# Side-chain substitutions in a minibinder against a Francisella DUF1353 protein

A lone arginine stood out in the binding site on the target, a DUF1353 domain-containing protein from Francisella. The site also included a valine-rich strand near the start of the chain and loops bearing tyrosines and leucines. The binder was an 82-residue minibinder.

Target sequence, possibly one domain of the full protein: MNQLVVSVNDSNRVVYLGFEYKNIVVPQGFEFNGNSIPRAFNWFLGKYEYLQASCVHDYLYNSRSNKLNISRKQADEIYKKILIELGCPKLKAHICYFFIRFFGSKYYKK

Starting binder sequence: MLSYEEALEKSYKHAEELVGPPKGKIPSERLKASPDGKREVPAIAFLFHGENGLIAVILYYPETETFQAIIARGDKIEMIPV

A model of the two together, with the target as the first chain:
Amino acid sequence: MNQLVVSVNDSNRVVYLGFEYKNIVVPQGFEFNGNSIPRAFNWFLGKYEYLQASCVHDYLYNSRSNKLNISRKQADEIYKKILIELGCPKLKAHICYFFIRFFGSKYYKK
Amino acid sequence: MLSYEEALEKSYKHAEELVGPPKGKIPSERLKASPDGKREVPAIAFLFHGENGLIAVILYYPETETFQAIIARGDKIEMIPV
Repeated sequence: MNQLVVSVNDSNRVVYLGFEYKNIVVPQGFEFNGNSIPRAFNWFLGKYEYLQASCVHDYLYNSRSNKLNISRKQADEIYKKILIELGCPKLKAHICYFFIRFFGSKYYKK
Repeated sequence: MLSYEEALEKSYKHAEELVGPPKGKIPSERLKASPDGKREVPAIAFLFHGENGLIAVILYYPETETFQAIIARGDKIEMIPV
């Protein structure tokens, strides 16, 4: 997994150099807020824990990625996969996936 | 612990070996990186414009006193241990 480097903008993070995960490139300057769905979830998974996962996931929820034609379900599956690749226990990753499946629809932009 | 000036000097040497003699100003920025993918750690990024359109970004990690290089040309990015 490539390293992610970010600048800090208050509680948000901004991609400092383009970040690539497989064929998905999150561009420099993309601003995201980490793990925040739902907000109470951060007692279970830290806001900036496994940052590559939230970076890609927030990008795939954003309209700037619309040309990739990736559905919300595919984005959520990619999120779980990245968590596991970074060493998140599989059960914990599945619970995280469940929360974004259940609570995430209002944040997904076409 | 290295001072800012010492970190810059070592970063310059790393950059020169990778992209040739740096040109112009050497901006720096305090950043966060996630080298193990699990948590953020502080870093200082030094940006060097080298030869043939190459850019080296040298990251200094104060907590471990280690360096990492990122080489870019156009849209291509490569991470290189230093």

All structures and binding outcomes here were predicted by computation, and none was measured.

In the starting model, binder strand 1 and the following loop ran alongside the target's strand, with backbone hydrogen bonds from binder K32 to target V6 and from binder S34 to target L4. Binder strands 2 to 5 met target Q3, V5, Y16, L17 and G18. Each variant was made from, and compared with, the best design so far, called the template.

## E29W and E40F

Binder E29, on strand 1, grazed target S7 and Y16. Binder E40, in the loop, formed a salt bridge with target R13 and packed against R13, Y48 and L51. With both glutamates replaced by aromatic residues, the variant ranked far worse than the template. It could not be placed reliably on the target. Loss of the charge pair was a plausible cause, but the two substitutions were not separated.

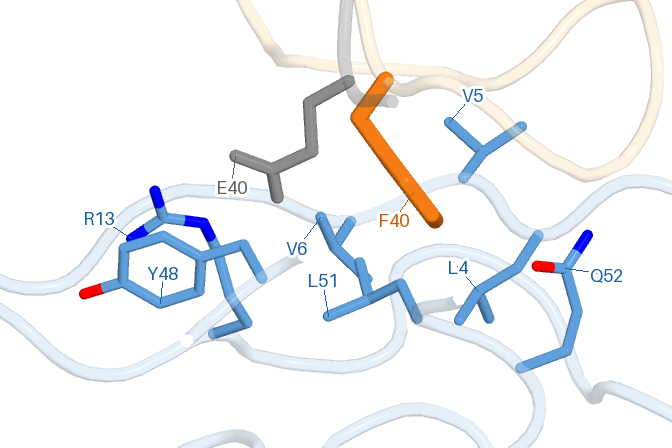
E40F laid onto the template's pose near target R13, Y48 and L51, with the old side chain gray, the new one orange and target residues blue. Only one of the repeated predictions is pictured each time, with dashes for its possible hydrogen bonds; the text counts only contacts that most of the models share.

## L59V

On strand 3, binder L59 rested against target V5. Predicted affinity was lower with valine, and the binding geometry was uncertain. Valine is hydrophobic and suits strands, but it is one carbon smaller than leucine and may have failed to reach its partner.

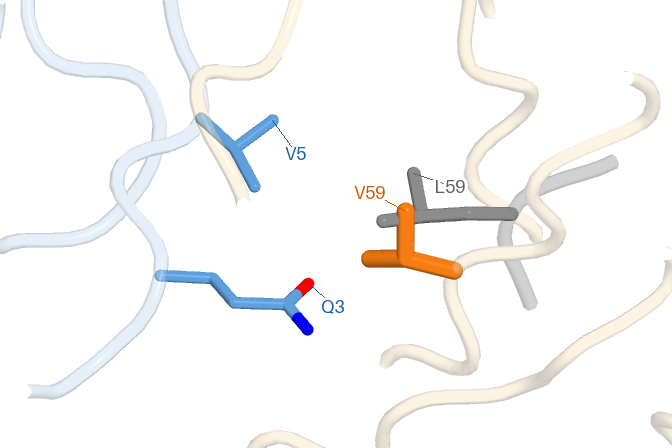
L59V beside target Q3 and V5.

## L31E

Binder L31, on strand 1, lay across target V5, V6, S7 and Y16. The glutamate variant scored below the template and gave no dependable model of the complex. Burying a carboxylate costs it its surrounding water, and this patch probably offered little in return.

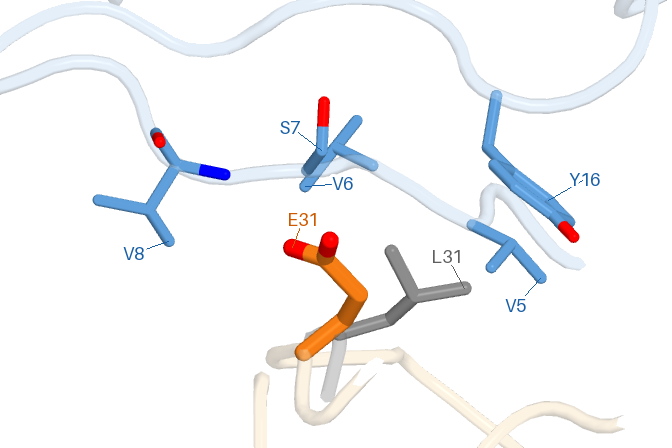
L31E overlaid on the template's pose, with target V5, V6, S7 and Y16.

## L47Y and I77M

Binder L47, on strand 2, only brushed target Y16, while I77, on strand 5, sat against target L17 and G18. Together, tyrosine and methionine were expected to hurt binding, and their contacts could not be established. Either the larger ring or the more flexible methionine could have disturbed the fit.

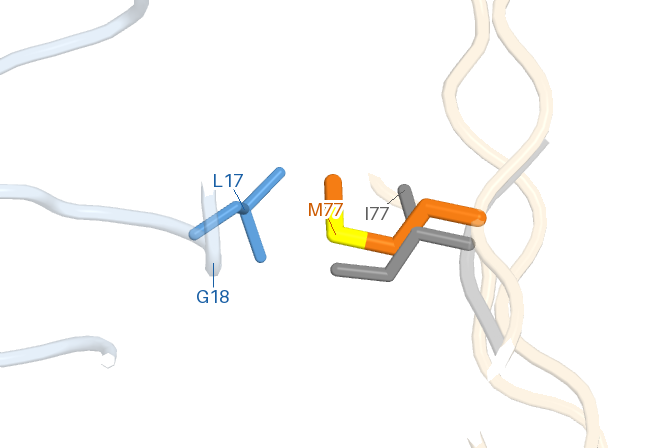
I77M placed on the template's pose beside target L17 and G18.

## E29F

This substitution put phenylalanine at binder position 29, where glutamate had made marginal contact with target S7 and Y16. Predicted affinity was far lower, with no well-defined bound arrangement. The slight original contacts did not explain so large a drop. The result did show that an aromatic residue here could be costly even with E40 intact.

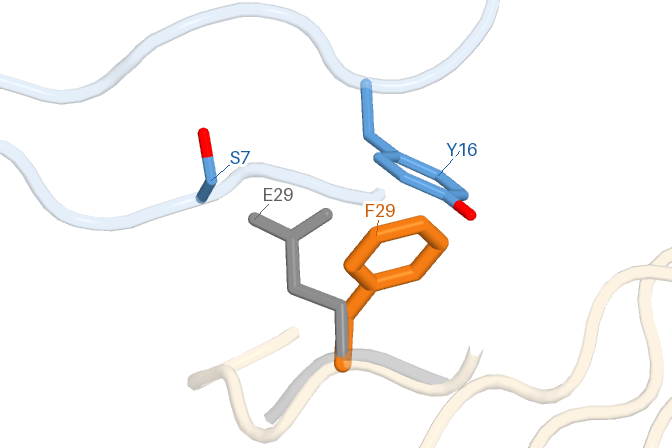
E29F superimposed on the template's pose near target S7 and Y16.

## L47W

Binder L47, at the fringe of target Y16, became tryptophan. The variant ranked worse, and its position on the target was unresolved. The large ring may have crowded its neighbours, as tyrosine might have done earlier. A light contact need not mean that there is room to fill.

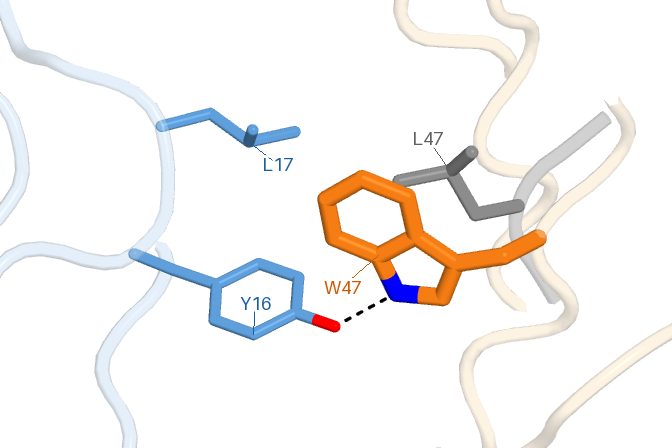
L47W near target Y16 and L17.

## A33L

Alanine 33, on binder strand 1, lay just within reach of target Q3, L4 and V5. Leucine there scored below the template and yielded no trustworthy complex. Because both flanking binder residues hydrogen-bonded to the target's backbone, extra bulk may have held the two chains apart.

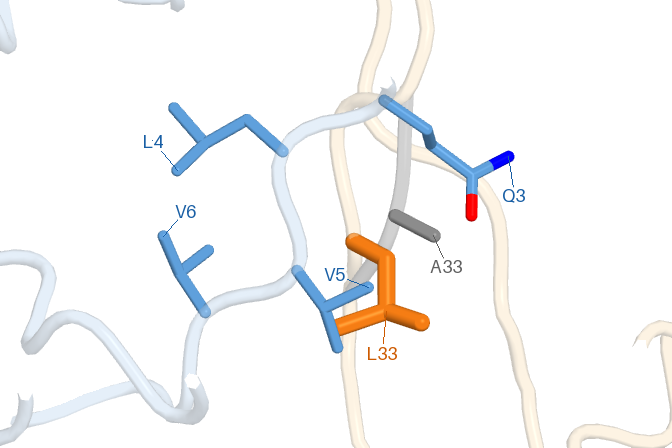
A33L laid onto the template's pose alongside target Q3, L4 and V5.

## E40F and L59I

Phenylalanine replaced binder E40, the partner of target R13, and isoleucine replaced binder L59, which touched target V5. Predicted affinity was lower, and no contacts could be assigned with confidence. The missing salt bridge could have been responsible, as could isoleucine, which like valine branches close to the backbone.

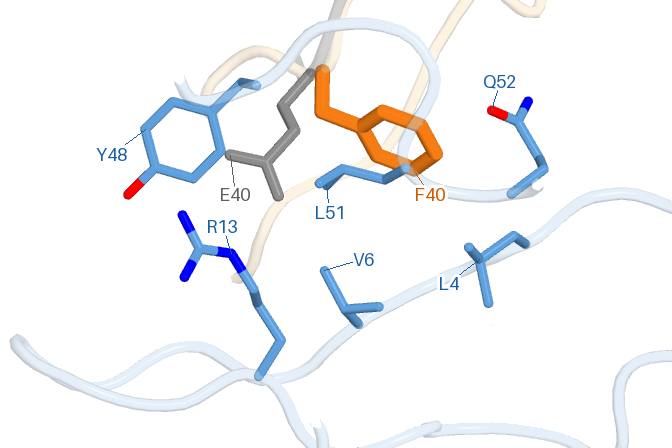
E40F among target R13, Y48, L51 and Q52.

## E40L

Here only binder E40 changed, placing leucine where glutamate had met target R13, Y48 and L51. The variant scored far below the template and lacked a reliable bound structure. This single substitution showed that position 40 mattered by itself. Leucine could in principle pack against Y48 and L51, so the lost negative charge was the likelier explanation, consistent with both E40F variants.

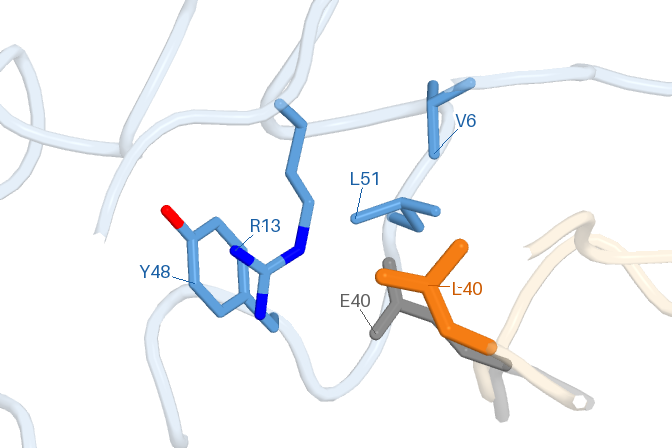
E40L with target V6, R13, Y48 and L51.

## Y61W and I77Q

Binder Y61, on strand 3, hydrogen-bonded to target Q3, and binder I77 covered target L17 and G18. The double substitution ranked worse, leaving the new contacts uncertain. Tryptophan lacks the tyrosine hydroxyl, and glutamine is a polar partner for a leucine, so either might have contributed.

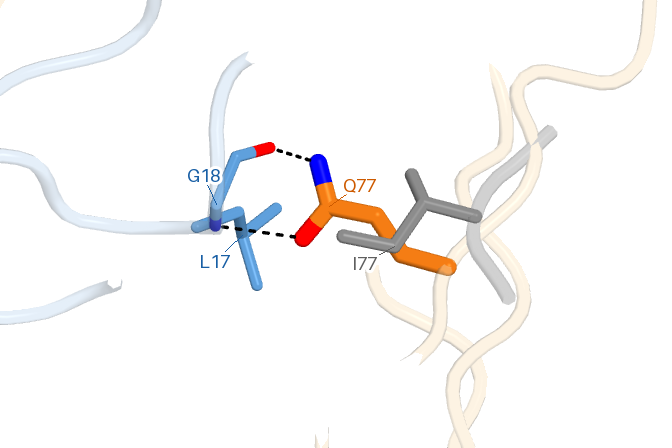
I77Q next to target L17 and G18.

## A33K and E40G

Lysine replaced binder A33, which skimmed target Q3, L4 and V5, while glycine replaced binder E40, opposite target R13. Predicted affinity was far lower, and no convincing complex emerged. The result fitted the earlier suggestions of limited room at position 33 and a useful charge at 40, although the share of each was unknown.

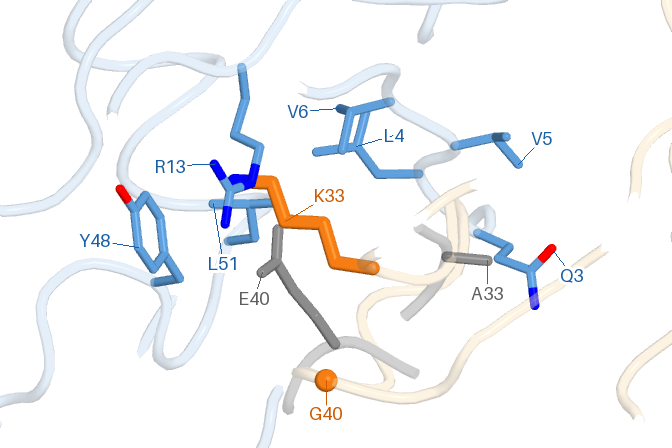
E40G and A33K overlaid on the template's pose, with target Q3, L4, V5, R13 and Y48.

## M79F

On strand 5, binder M79 leaned against target Q3. The phenylalanine variant ranked better and became the template. F79 met the same glutamine, so a change of partner did not explain the gain. A flat, rigid ring may have covered Q3 more effectively than the flexible methionine.

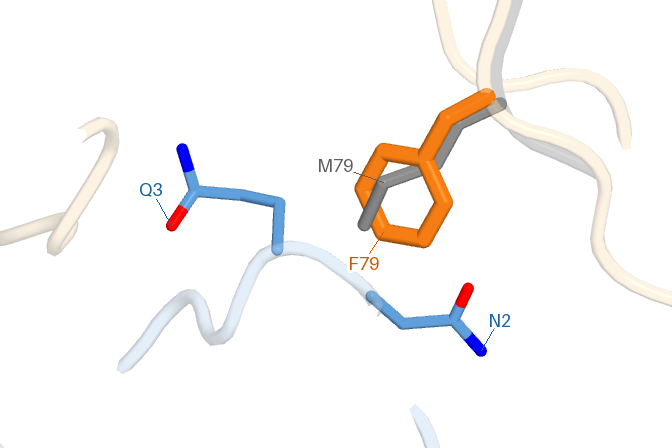
M79F beside target N2 and Q3.

## L31Q

In the template carrying F79, glutamine replaced binder L31, which contacted target V5, V6, S7 and Y16. The substitution was expected to hurt and was not kept. Q31 still touched V5, S7 and Y16 and hydrogen-bonded to both the side chain and backbone of S7. However, the V6 contact disappeared, as did a hydrogen bond from the backbone of binder S34 to target Q3. Taken with L31E, this suggested that hydrophobic packing here was worth more than added polar bonds.

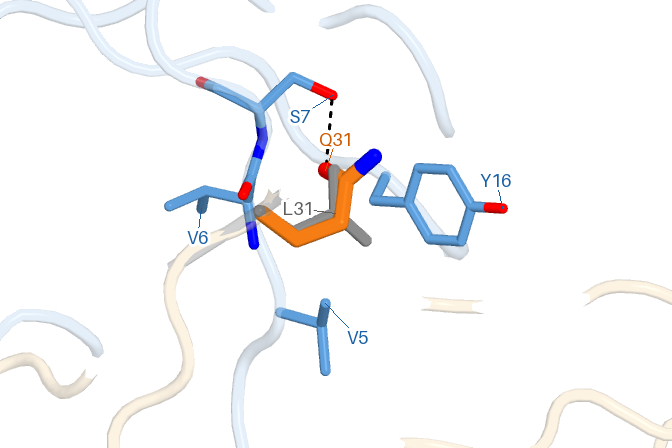
L31Q with target V5, V6, S7 and Y16.

## E16I and S34Y

Binder E16, in helix 1, had no persistent contact with the target. Binder S34, in the loop, used its backbone to hydrogen-bond with target Q3, L4 and Q52. The variant scored above the template, and both substitutions were carried forward.

I16 also made no steady contact. Y34 kept the backbone bonds to L4 and Q52, packed against target L4, V6 and L51, and hydrogen-bonded to target R13. Nearby, binder K38 gained a salt bridge with target E49 but lost its backbone bond with Y50, and binder E40 lost its packing against target Y48. The ring's new hydrophobic contacts offered a plausible explanation, but neither substitution was tested alone.

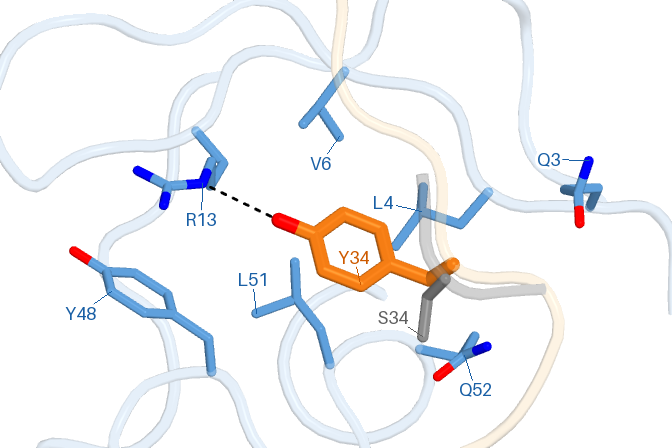
S34Y among target L4, V6, R13, L51 and Q52.

## E9K

This substitution reversed the charge of binder E9, a helix 1 residue with no lasting target contact. Predicted affinity was essentially unchanged, and the template kept its glutamate. K9 did not engage the target either, which probably explained the indifference.

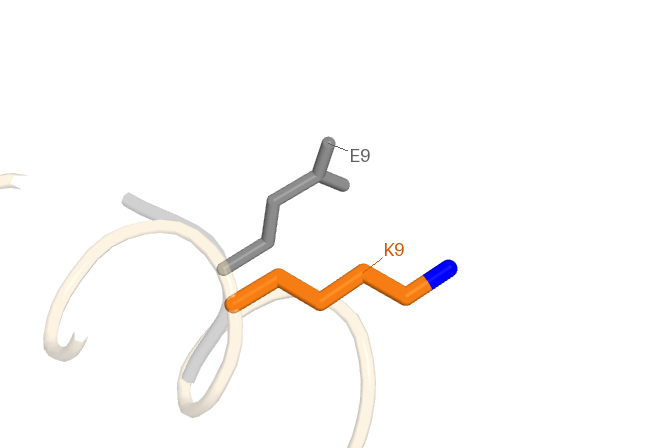
E9K, with no target residue close enough to be drawn.

## P35H and G37V

In the binder loop, P35 lightly touched target Q3, and G37 shared a backbone hydrogen bond with target Y50. With histidine and valine in their places, the variant ranked far worse and was dropped.

H35 packed against and hydrogen-bonded to Q3, and its backbone bonded to target Q52. Binder Q68 also gained a bond to Q3. However, V37 had no stable contact, and binder Y34 lost its bond to target R13. Proline restricts a backbone and glycine permits unusual turns, so replacing them may have strained the loop by more than the new bonds repaid.

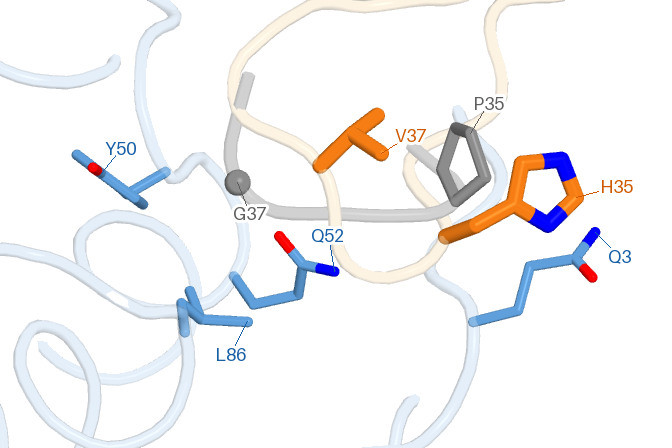
P35H and G37V near target Q3, Y50, Q52 and L86.

## D36Q

The backbone of binder D36, in the same loop, hydrogen-bonded to target Q52. Predicted affinity was higher with glutamine, and this variant became the template.

Q36 itself held no steady contact, but the interactions of binder Y34 shifted. It gained hydrogen bonds from its backbone to target Q3 and from its side chain to the backbone of target Y48, along with packing against Q52. It gave up its V6 contact and its bonds to R13 and Q52. The benefit may therefore have been indirect, through the way the loop settled.

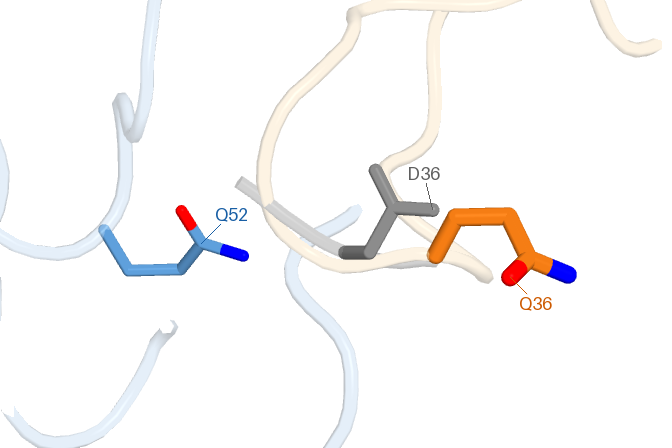
D36Q beside target Q52.

## A45E

Binder A45, on strand 2, made only glancing contact with target Y16 in this template. Glutamate there scored far below alanine and was not retained. E45 packed against Y16 and hydrogen-bonded to it, and binder K38 gained packing against target E49. Meanwhile, binder L31 lost target V6, and both the Y34 backbone bond and the P35 packing with target Q3 disappeared. Accommodating a longer, charged side chain probably displaced strand 1 and the loop.

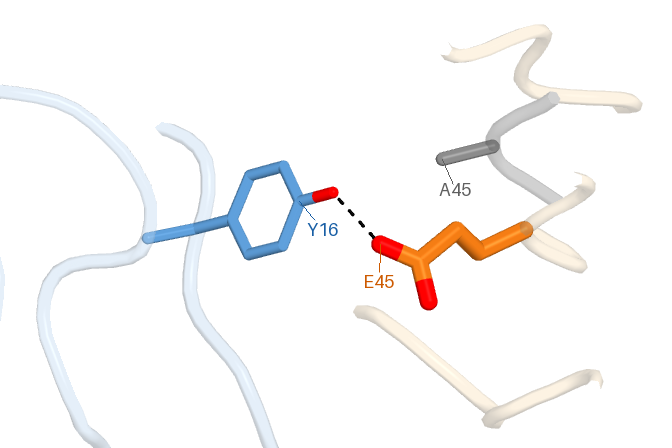
A45E next to target Y16.

## The resulting design

The best design overall carried E16I, S34Y, D36Q and M79F. It ranked far better than the starting binder, and its interface was predicted with confidence.

Final binder sequence: MLSYEEALEKSYKHAIELVGPPKGKIPSERLKAYPQGKREVPAIAFLFHGENGLIAVILYYPETETFQAIIARGDKIEFIPV

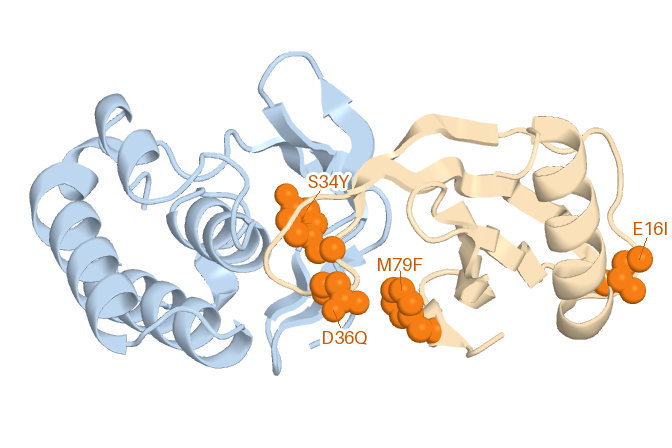
The whole final complex, with the target pale blue, the binder pale orange and the side chains that differ from the start as orange spheres.

## What this target wanted from a binder

The predictions favored a binder that paired its backbone with the target's, through K32 with target V6, Y34 with target L4, and K38 with target Y50. Hydrophobic side chains surrounded this pairing: binder L31 covered target V5, V6, S7 and Y16, while I70 and I77 met target L17. Phenylalanine was preferred to methionine at binder position 79, against target N2 and Q3. Tyrosine at 34, introduced together with I16, lay against target L4, L51 and Q52.

The favored polar residues had specific partners. Binder E40 paired with target R13, and every variant lacking it ranked worse. Binder K38 paired with target E49, while Y61 and Q68 hydrogen-bonded to target Q3.

The predictions also favored keeping alanine at binder positions 33 and 45, leucine at 59, and the combination of P35 and G37. They disfavored aromatic residues at 29 and 47 and polar residues at 31. Extra hydrogen bonds were not expected to help when they came at the expense of the L31 packing or the loop's proline and glycine.